# Tuning a minibinder against an oyster C-type lectin domain

The target was a C-type lectin domain-containing protein from the oyster family, Ostreidae. Its site combined a helix bearing hydrophobic and charged side chains with several neighbouring loops.

Target sequence: MNGEKNYFGLFFVILAILQTASGHNCYHGWAPYKSHCYYLSTTEVTLKEALEACYNMRADLLEVKDRMEERWLELQFKIRGYVHGVWLGYSDLLQENQFLTISNAEPLNYKHWNSGEPSNTNGREHCVGYSMGTKNWNDCYCTGKLNYVCKK

Starting 71-residue minibinder: MLFVRVDARRPEAEVFDRRDRSRYTLARRELEERIAATPNFRVDEDAGWAIFRARLGGRDHVLVILFDRPQ

The two are predicted to dock like this:
């Protein structure tokens, strides 16, 4: 509850909702960006748990479209205090050394790999995380625990 | 894409079709037949998931399988 119980802030929120007929209203707890809604997790989980959570919420695990979306996401990660990293919806499990989208097994259009990545360490790093430390992507074990983002 | 949840104790897997948002079940033996027919099928056993392509009902699909690891 904020100190603006004079209904001024609520009134503008209602008007903004009414004015988004051509835009996107998102469920409570989801952040809007352009034509999409994003759920940014408060917990760190395995890749499997992230996939299940997003599909249960009728969304996909995050696939980053472009640099602008990624920069907006980075601000969201920082605001929410993420410390390790964020799952991305990419994997080479379908075909070794070929990272594809999990949602439809398509090549990636936008990529932001760290230097030397994907490394395919020991042939067992089939998952992808955005690293808060390097602010780019690494392949990693799918059993690790990272924050996740669902996008719809 | 088909999201498929497998419980080893059940004869049927639960399927969620992302495109039309339908939910249905698939006999586990039918899923296993599609896996057996997939060349170079790969599974991340430690993480409890797999992804592969298969034809179902005359259409090509990407299947994402989630399964429970033994406790």
């Amino acid at each position: 509850m904020n100190g603006e119980k004079n209904y001024f802030g609520l009134f503008f929120v209602i008007l903004a909702i009414l004015q988004t007929a051509s835009g996107h209203n998102c469920y409570h707890g989801w952040a809007p960006y352009k034509s999409h809604c994003y759920y940014l997790s408060t917990t760190e989980v395995t890749l499997k748990e992230a996939l299940e959570a997003c599909y249960n919420m009728r969304a996909d695990l995050l696939e980053v479209k472009d640099r602008m979306e990624e920069r907006w996401l980075e601000l969201q990660f920082k605001i929410r205090g993420y410390v390790h990293g964020v799952w991305l919806g990419y994997s080479d499990l379908l075909q070794e050394n070929q990272f594809l989208t999990i949602s439809n097994a398509e090549p990636l259009n936008y990529k932001h790999w760290n230097s030397g990545e994907p490394s395919n360490t020991n042939g067992r790093e089939h998952c992808v995380g955005y690293s808060m430390g390097t602010k780019n992507w690494n392949d990693c074990y799918c059993t690790g625990k990272l924050n996740y983002v669902c996008k719809k | 894409m088909l999201f498929v949840r497998v419980d080893a104790r059940r004869p049927e897997a639960e399927v969620f079709d992302r495109r039309d948002r339908s939910r249905y079940t698939l006999a586990r033996r039918e899923l296993e037949e599609r896996i057996a027919a997939t060349p170079n099928f790969r599974v991340d056993e430690d993480a409890g998931w797999a992804i592969f392509r298969a034809r179902l009902g005359g259409r090509d699909h990407v299947l994402v399988i989630l399964f429970d690891r033994p406790q």

All structures were computed, and every verdict on binding came from a prediction of the interface rather than a measurement. Each round made substitutions in the working design, the best binder so far, and was compared with it.

## Round 1: F3I and A50R

F3, on the binder's first strand, lay against target helix residues L51, E52 and Y55, while A50 on strand 4 grazed target L93. Predicted binding was weaker. I3 retained only Y55, and R50 hydrogen-bonded to the L93 backbone. Neither substitution could be blamed individually.

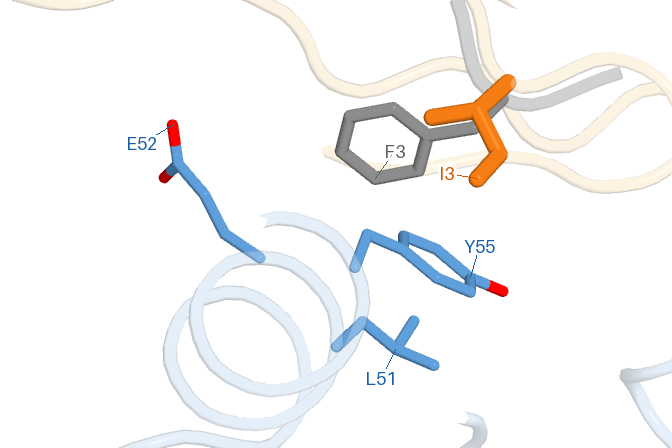
F3I beside target L51, E52 and Y55, with the old side chain gray, the new one orange and target residues blue. In every panel, a dashed line is a polar contact in that particular model; the discussion ignores those that don't recur across predictions.

## Round 2: R18S, D46H and L66S

Loop residue R18 formed a salt bridge with target D60, D46 brushed target T143, and L66 on strand 5 rested on target K48 and E52. Computed binding went down. H46 reached target R124, but S18 had no stable partner and S66 kept only K48. The serines probably covered too little surface.

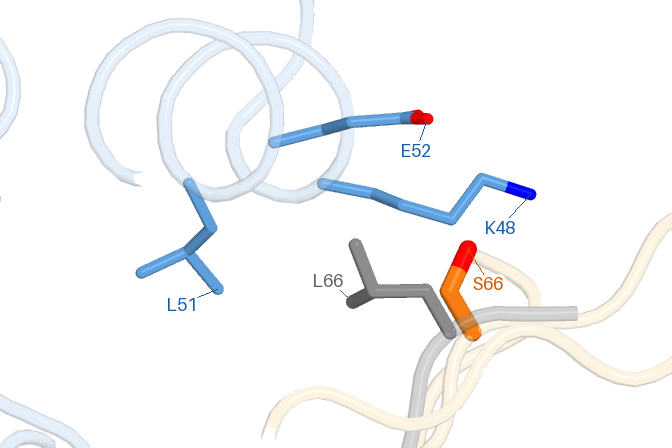
L66S with target K48, L51 and E52.

## Round 3: R18Q and W49Y

Besides changing R18, the partner of target D60, this round replaced W49 on strand 4, which nestled among target L47, L51, S91, L93, I102 and C142. Predicted affinity decreased sharply. Q18 hydrogen-bonded to D60. Y49 gained target C127 and a hydrogen bond to S91 but lost L51 and I102, suggesting that the smaller ring filled this largely hydrophobic pocket less well.

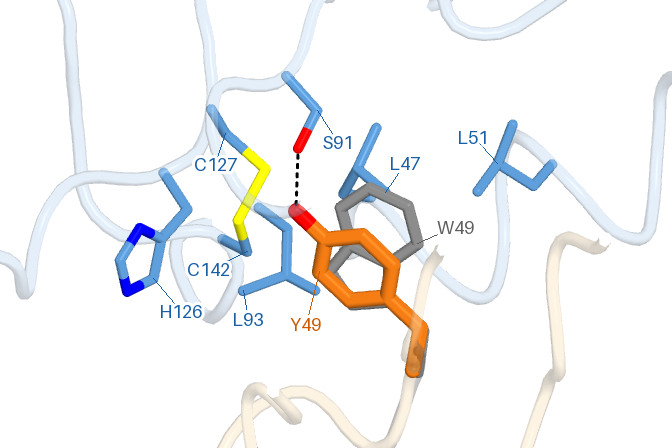
W49Y among target L47, L51, S91, L93, C127 and C142.

## Round 4: R21G and F67Y

R21 on strand 3 pressed against target R58, and F67 made a backbone hydrogen bond to target K48. The variant was a better predicted binder and became the working design. Y67 preserved that bond, the G21 backbone bonded to R58, and binder R18 gained contacts with target R58 and A59. Relief of repulsion between the arginines at binder 21 and target 58 plausibly helped.

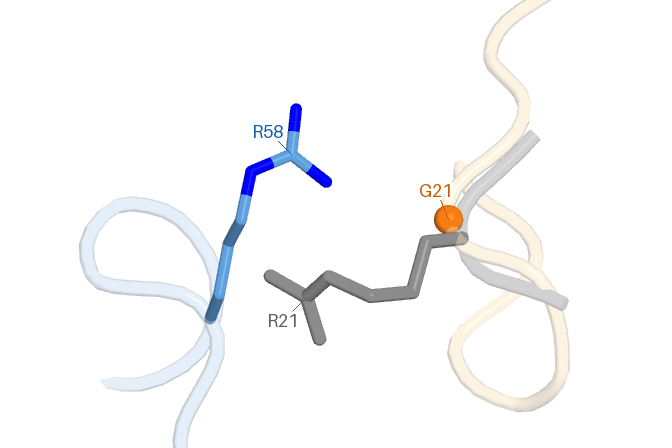
R21G beside target R58.

## Round 5: D44Y and A47N

In one binder loop, D44 touched target L93 and A47 touched target C142. The pair ranked far worse. Y44 added target H126, but N47 made no lasting contact, and binder R42 lost its hydrogen bonds to the target's D92 and L93 backbone. The bulkier residues may have displaced the loop.

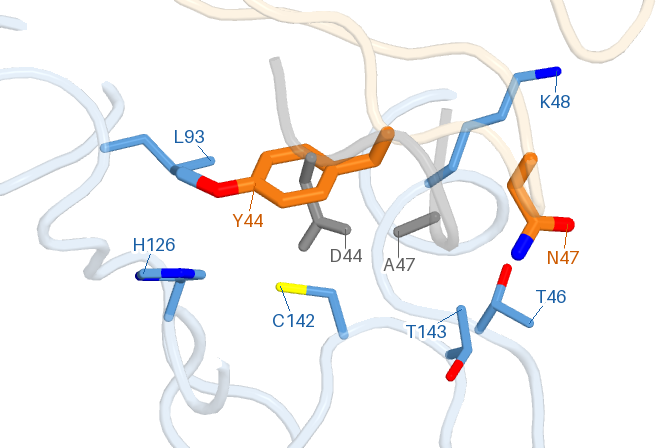
D44Y and A47N near target L93, H126 and C142.

## Round 6: F3A and E14D

F3 still covered target L51, E52 and Y55, whereas E14 on strand 2 had no steady partner. Predicted affinity increased, and both substitutions were kept. A3 touched only Y55 and D14 remained free, but binder R5 gained a hydrogen bond to target N56, and R18 settled against Y55 and R58. Removing the ring perhaps let neighbours approach. In hindsight, F3's lost contacts seemed a poor explanation for round 1.

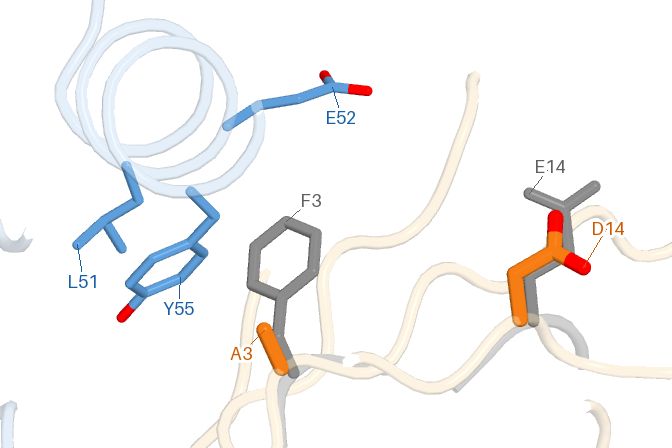
F3A and E14D, shown with target L51, E52 and Y55.

## Round 7: D20T and D46E

Both aspartates sat in loops, D20 without a regular partner and D46 just reaching target T143. Computed binding was essentially unchanged, so the working design stood. T20 and E46 remained as peripheral as the residues they replaced.

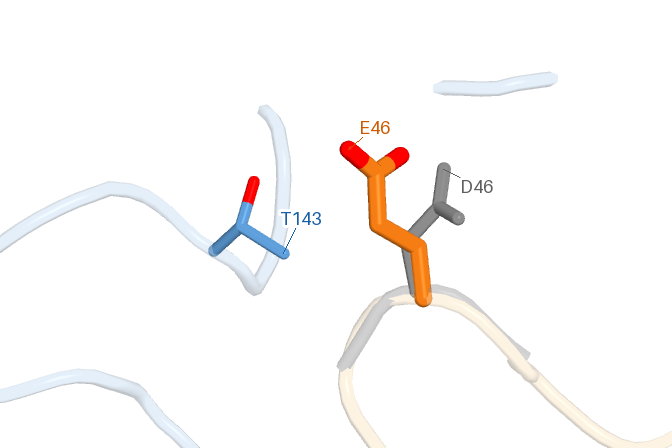
D46E near target T143.

## Round 8: R18H and A47I

R18 now touched target Y55, R58 and A59, bonded to the backbone of the latter two and paired with D60. A47 lay on target C142. Predicted binding was much weaker. H18 held only D60, while I47 spread across target L47, K48, C142 and T143. Those extra contacts may have reflected crowding, or failed to offset the losses at position 18.

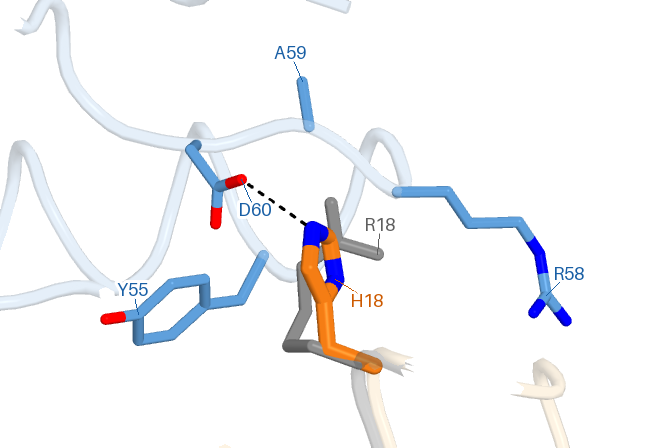
R18H with target Y55, R58, A59 and D60.

## Round 9: A3L, R42H and D44N

A3 contacted target Y55 and D44 target L93. Loop residue R42 bonded to the target's D92 and L93 backbone and formed a salt bridge with E96. Computed binding fell steeply. L3 and N44 kept the old partners, but H42 merely touched L93. Histidine presumably lacked the reach and charge to maintain that network.

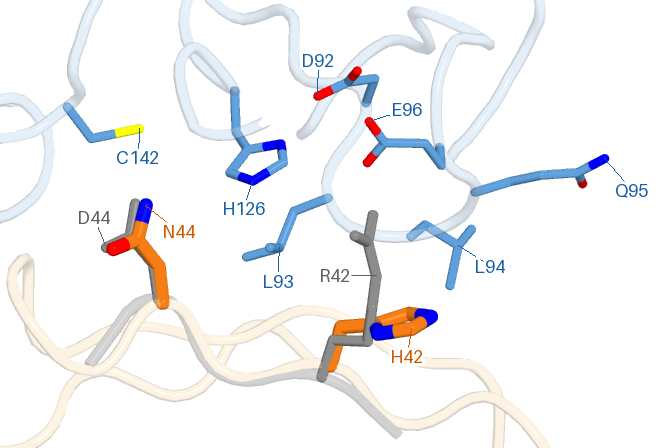
R42H and D44N beside the target loop from D92 to E96.

## Round 10: R5A and G21L

R5 on strand 1 paired with target E52 and hydrogen-bonded to N56, while the G21 backbone bonded to target R58. This was a much poorer predicted binder. A5 touched only target Y55, and L21 scarcely reached R58. Losing polar links at both positions was the likely cost.

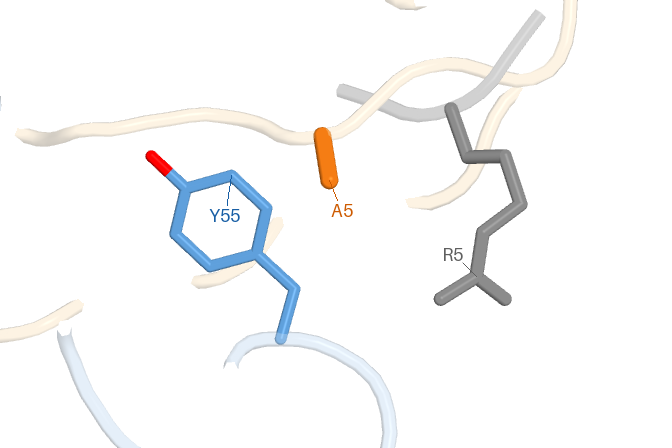
R5A near target Y55, with the old binder superimposed on the new pose.

## Round 11: R42E and F52D

R42 engaged target D92, L93 and E96, and F52 on strand 4 lightly touched target L94. The design ranked far worse. It could not be placed reliably on the target, so its contacts were unknown. Glutamate may have repelled E96, or aspartate may have destabilised the binder's sheet.

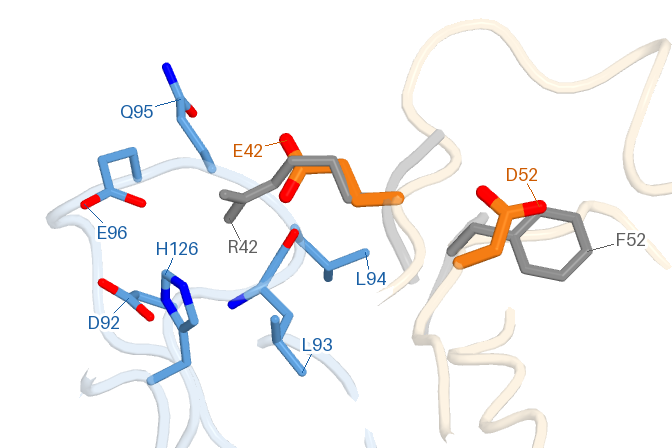
R42E and F52D, shown with the target loop from D92 to E96.

## Round 12: R18A and R53E

R18 spanned target Y55, R58, A59 and D60, and R53 on strand 4 hydrogen-bonded to the backbone of target A105. Predicted affinity decreased. A18 lost steady contact, and E53 only skimmed target L94 and A105. Alanine was probably too short, and glutamate could not donate arginine's hydrogen bond.

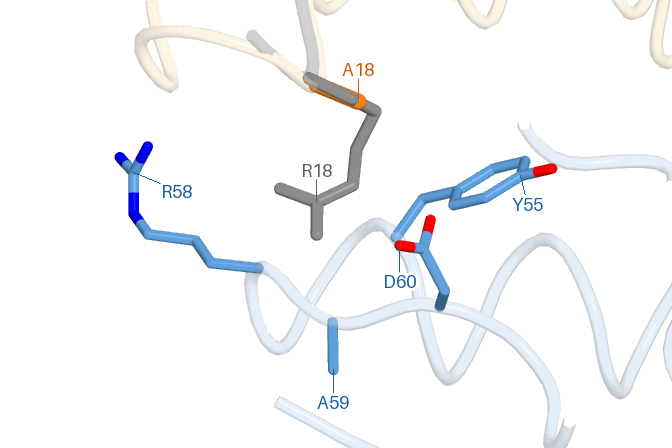
R18A with target Y55, R58, A59 and D60.

## Round 13: R42A and Y67L

R42 held target D92, L93 and E96, while Y67 bonded through its backbone to target K48. Computed binding dropped substantially. L67 kept its bond, whereas A42 retained only a contact with L93. The missing arginine was again the likelier cause, although it was never changed alone.

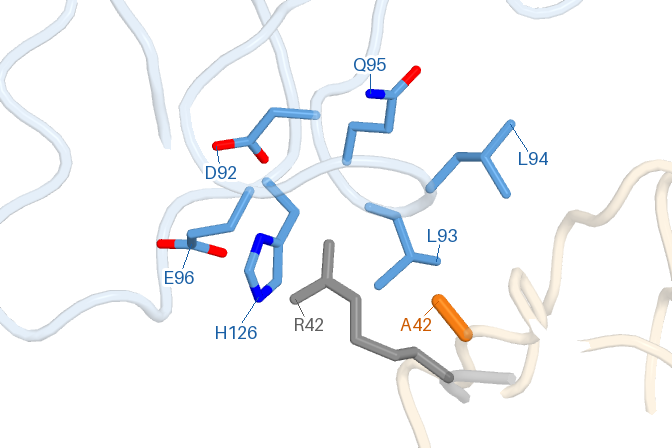
R42A beside target D92, L93 and E96.

## Round 14: R23Y and D68E

Each old residue sat near a like charge: R23 on strand 3 by target R58, and loop residue D68 by target E52. The ranking hardly moved, and neither substitution was retained. Y23 shed the charge without finding a partner, and E68 remained near E52.

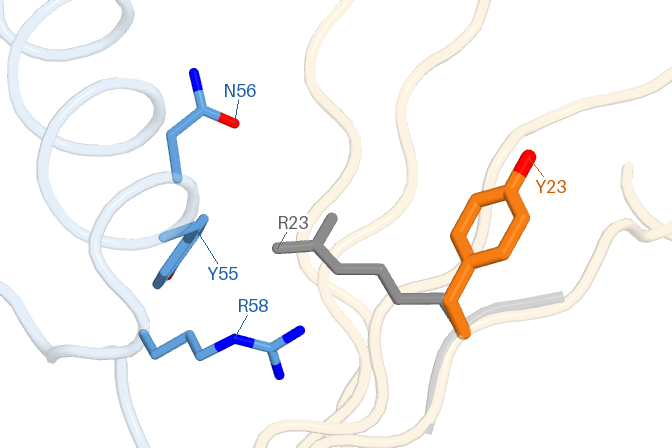
R23Y with target Y55, N56 and R58.

## Round 15: R9D, R18V and D20T

Loop residues R9 and D20 had no stable target contacts, while R18 engaged target Y55, R58, A59 and D60. Predicted binding was stronger, and all three were carried forward. D9 stayed free, V18 packed against Y55 and R58, and the backbones of binder R19 and T20 bonded to R58, replacing G21's bond.

Valine perhaps supplied compact packing that serine, glutamine, histidine and alanine had not. D20T had appeared in round 7 without benefit, but the three contributions could not be separated.

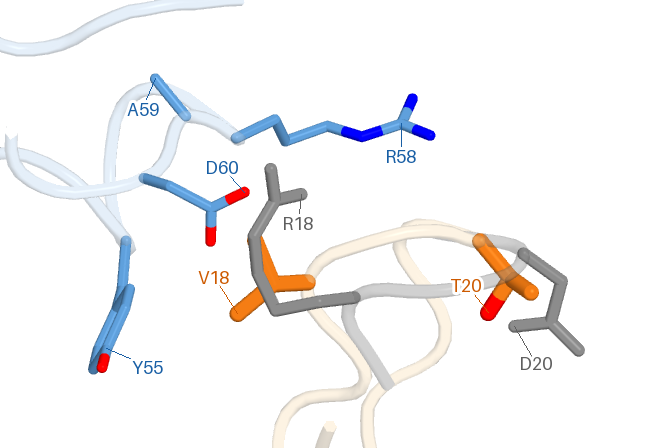
R18V and D20T with target Y55, R58, A59 and D60.

## Round 16: F52I and R53K

F52 grazed target L94, and R53 bonded to the backbone of target A105. Predicted affinity held about level, leaving the working design in place. I52 stayed marginal, and K53 traded the bond for packing on L94 and A105, suggesting that another long, basic residue could serve.

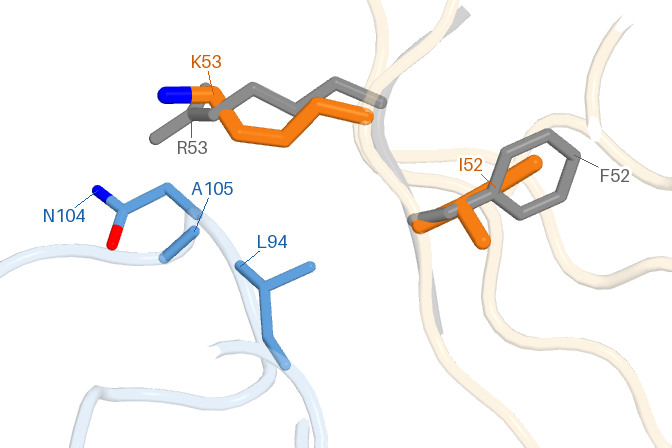
R53K and F52I near target L94, N104 and A105.

## Round 17: R53K, V64P and L66V

R53 bonded to target A105. On strand 5, V64 touched target Y55, and L66 lay across target K48, L51 and E52. The result was a far poorer predicted binder, with no dependable binding orientation. Since R53K had just been tolerated, suspicion fell on strand 5, especially the proline, which lacks the backbone NH used in sheet pairing.

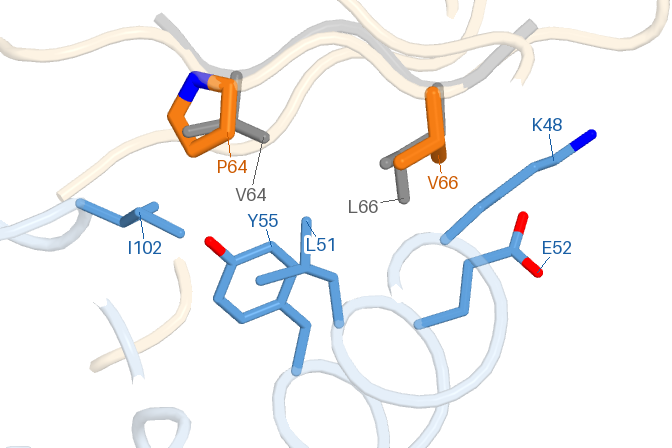
L66V and V64P with target K48, L51, E52, Y55 and I102.

## Round 18: G21R and L66F

G21 was just within reach of target R58, and L66 covered target K48, L51 and E52. Predicted binding became much weaker. F66 added target Y55. R21 bonded to the R58 backbone but brought back the like charge, and binder residues 18 to 20 lost their hold on R58. That disruption was a plausible cause, though the larger ring may also have hurt.

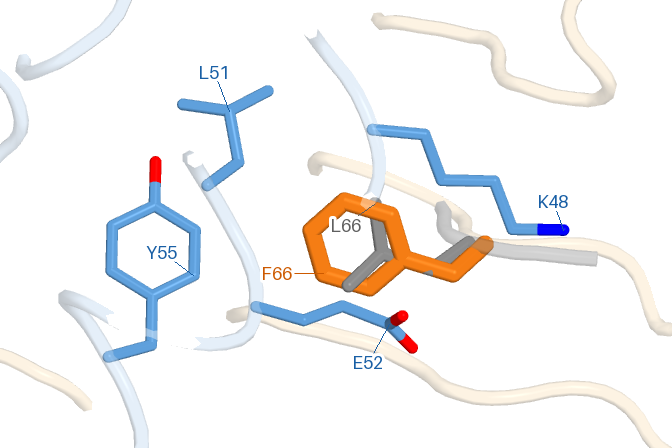
L66F against target K48, L51, E52 and Y55.

## What the predictions favor

The best design came from round 15 and carried F3A, R9D, E14D, R18V, D20T, R21G and F67Y. It ranked far better than the start, with a confidently predicted interface.

Final sequence: MLAVRVDADRPEADVFDVRTGSRYTLARRELEERIAATPNFRVDEDAGWAIFRARLGGRDHVLVILYDRPQ

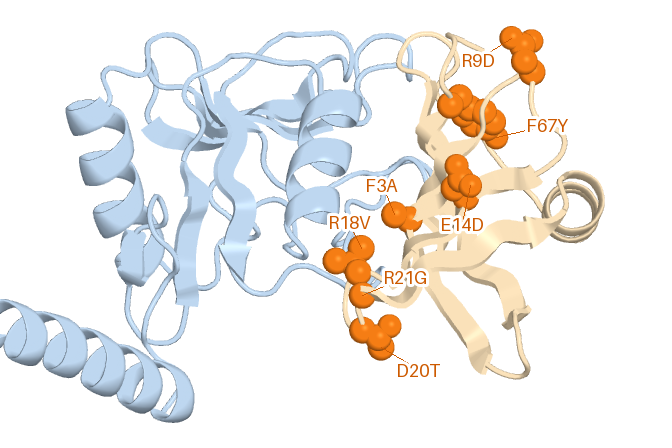
The final complex, with the target pale blue, the binder pale orange and side chains that differ from the start as orange spheres.

With substitutions always made in groups, individual preferences remained inferences. The predictions favored a large aromatic, binder W49, in the target's hydrophobic pocket, with I51 alongside on target L93, L94 and I102. They favored arginine at binder 42 for the target's D92–E96 loop, and at 5 for target E52. Along the target helix, compact A3, V18 and V64 suited Y55, and L66 suited K48, L51 and E52. Target R58 was best met by backbone hydrogen bonds from the binder's 18–20 loop, with glycine at 21.

On the binder, the predictions argued against losing R42, shrinking W49, enlarging A47, putting arginine or leucine at 21, and introducing proline into strand 5.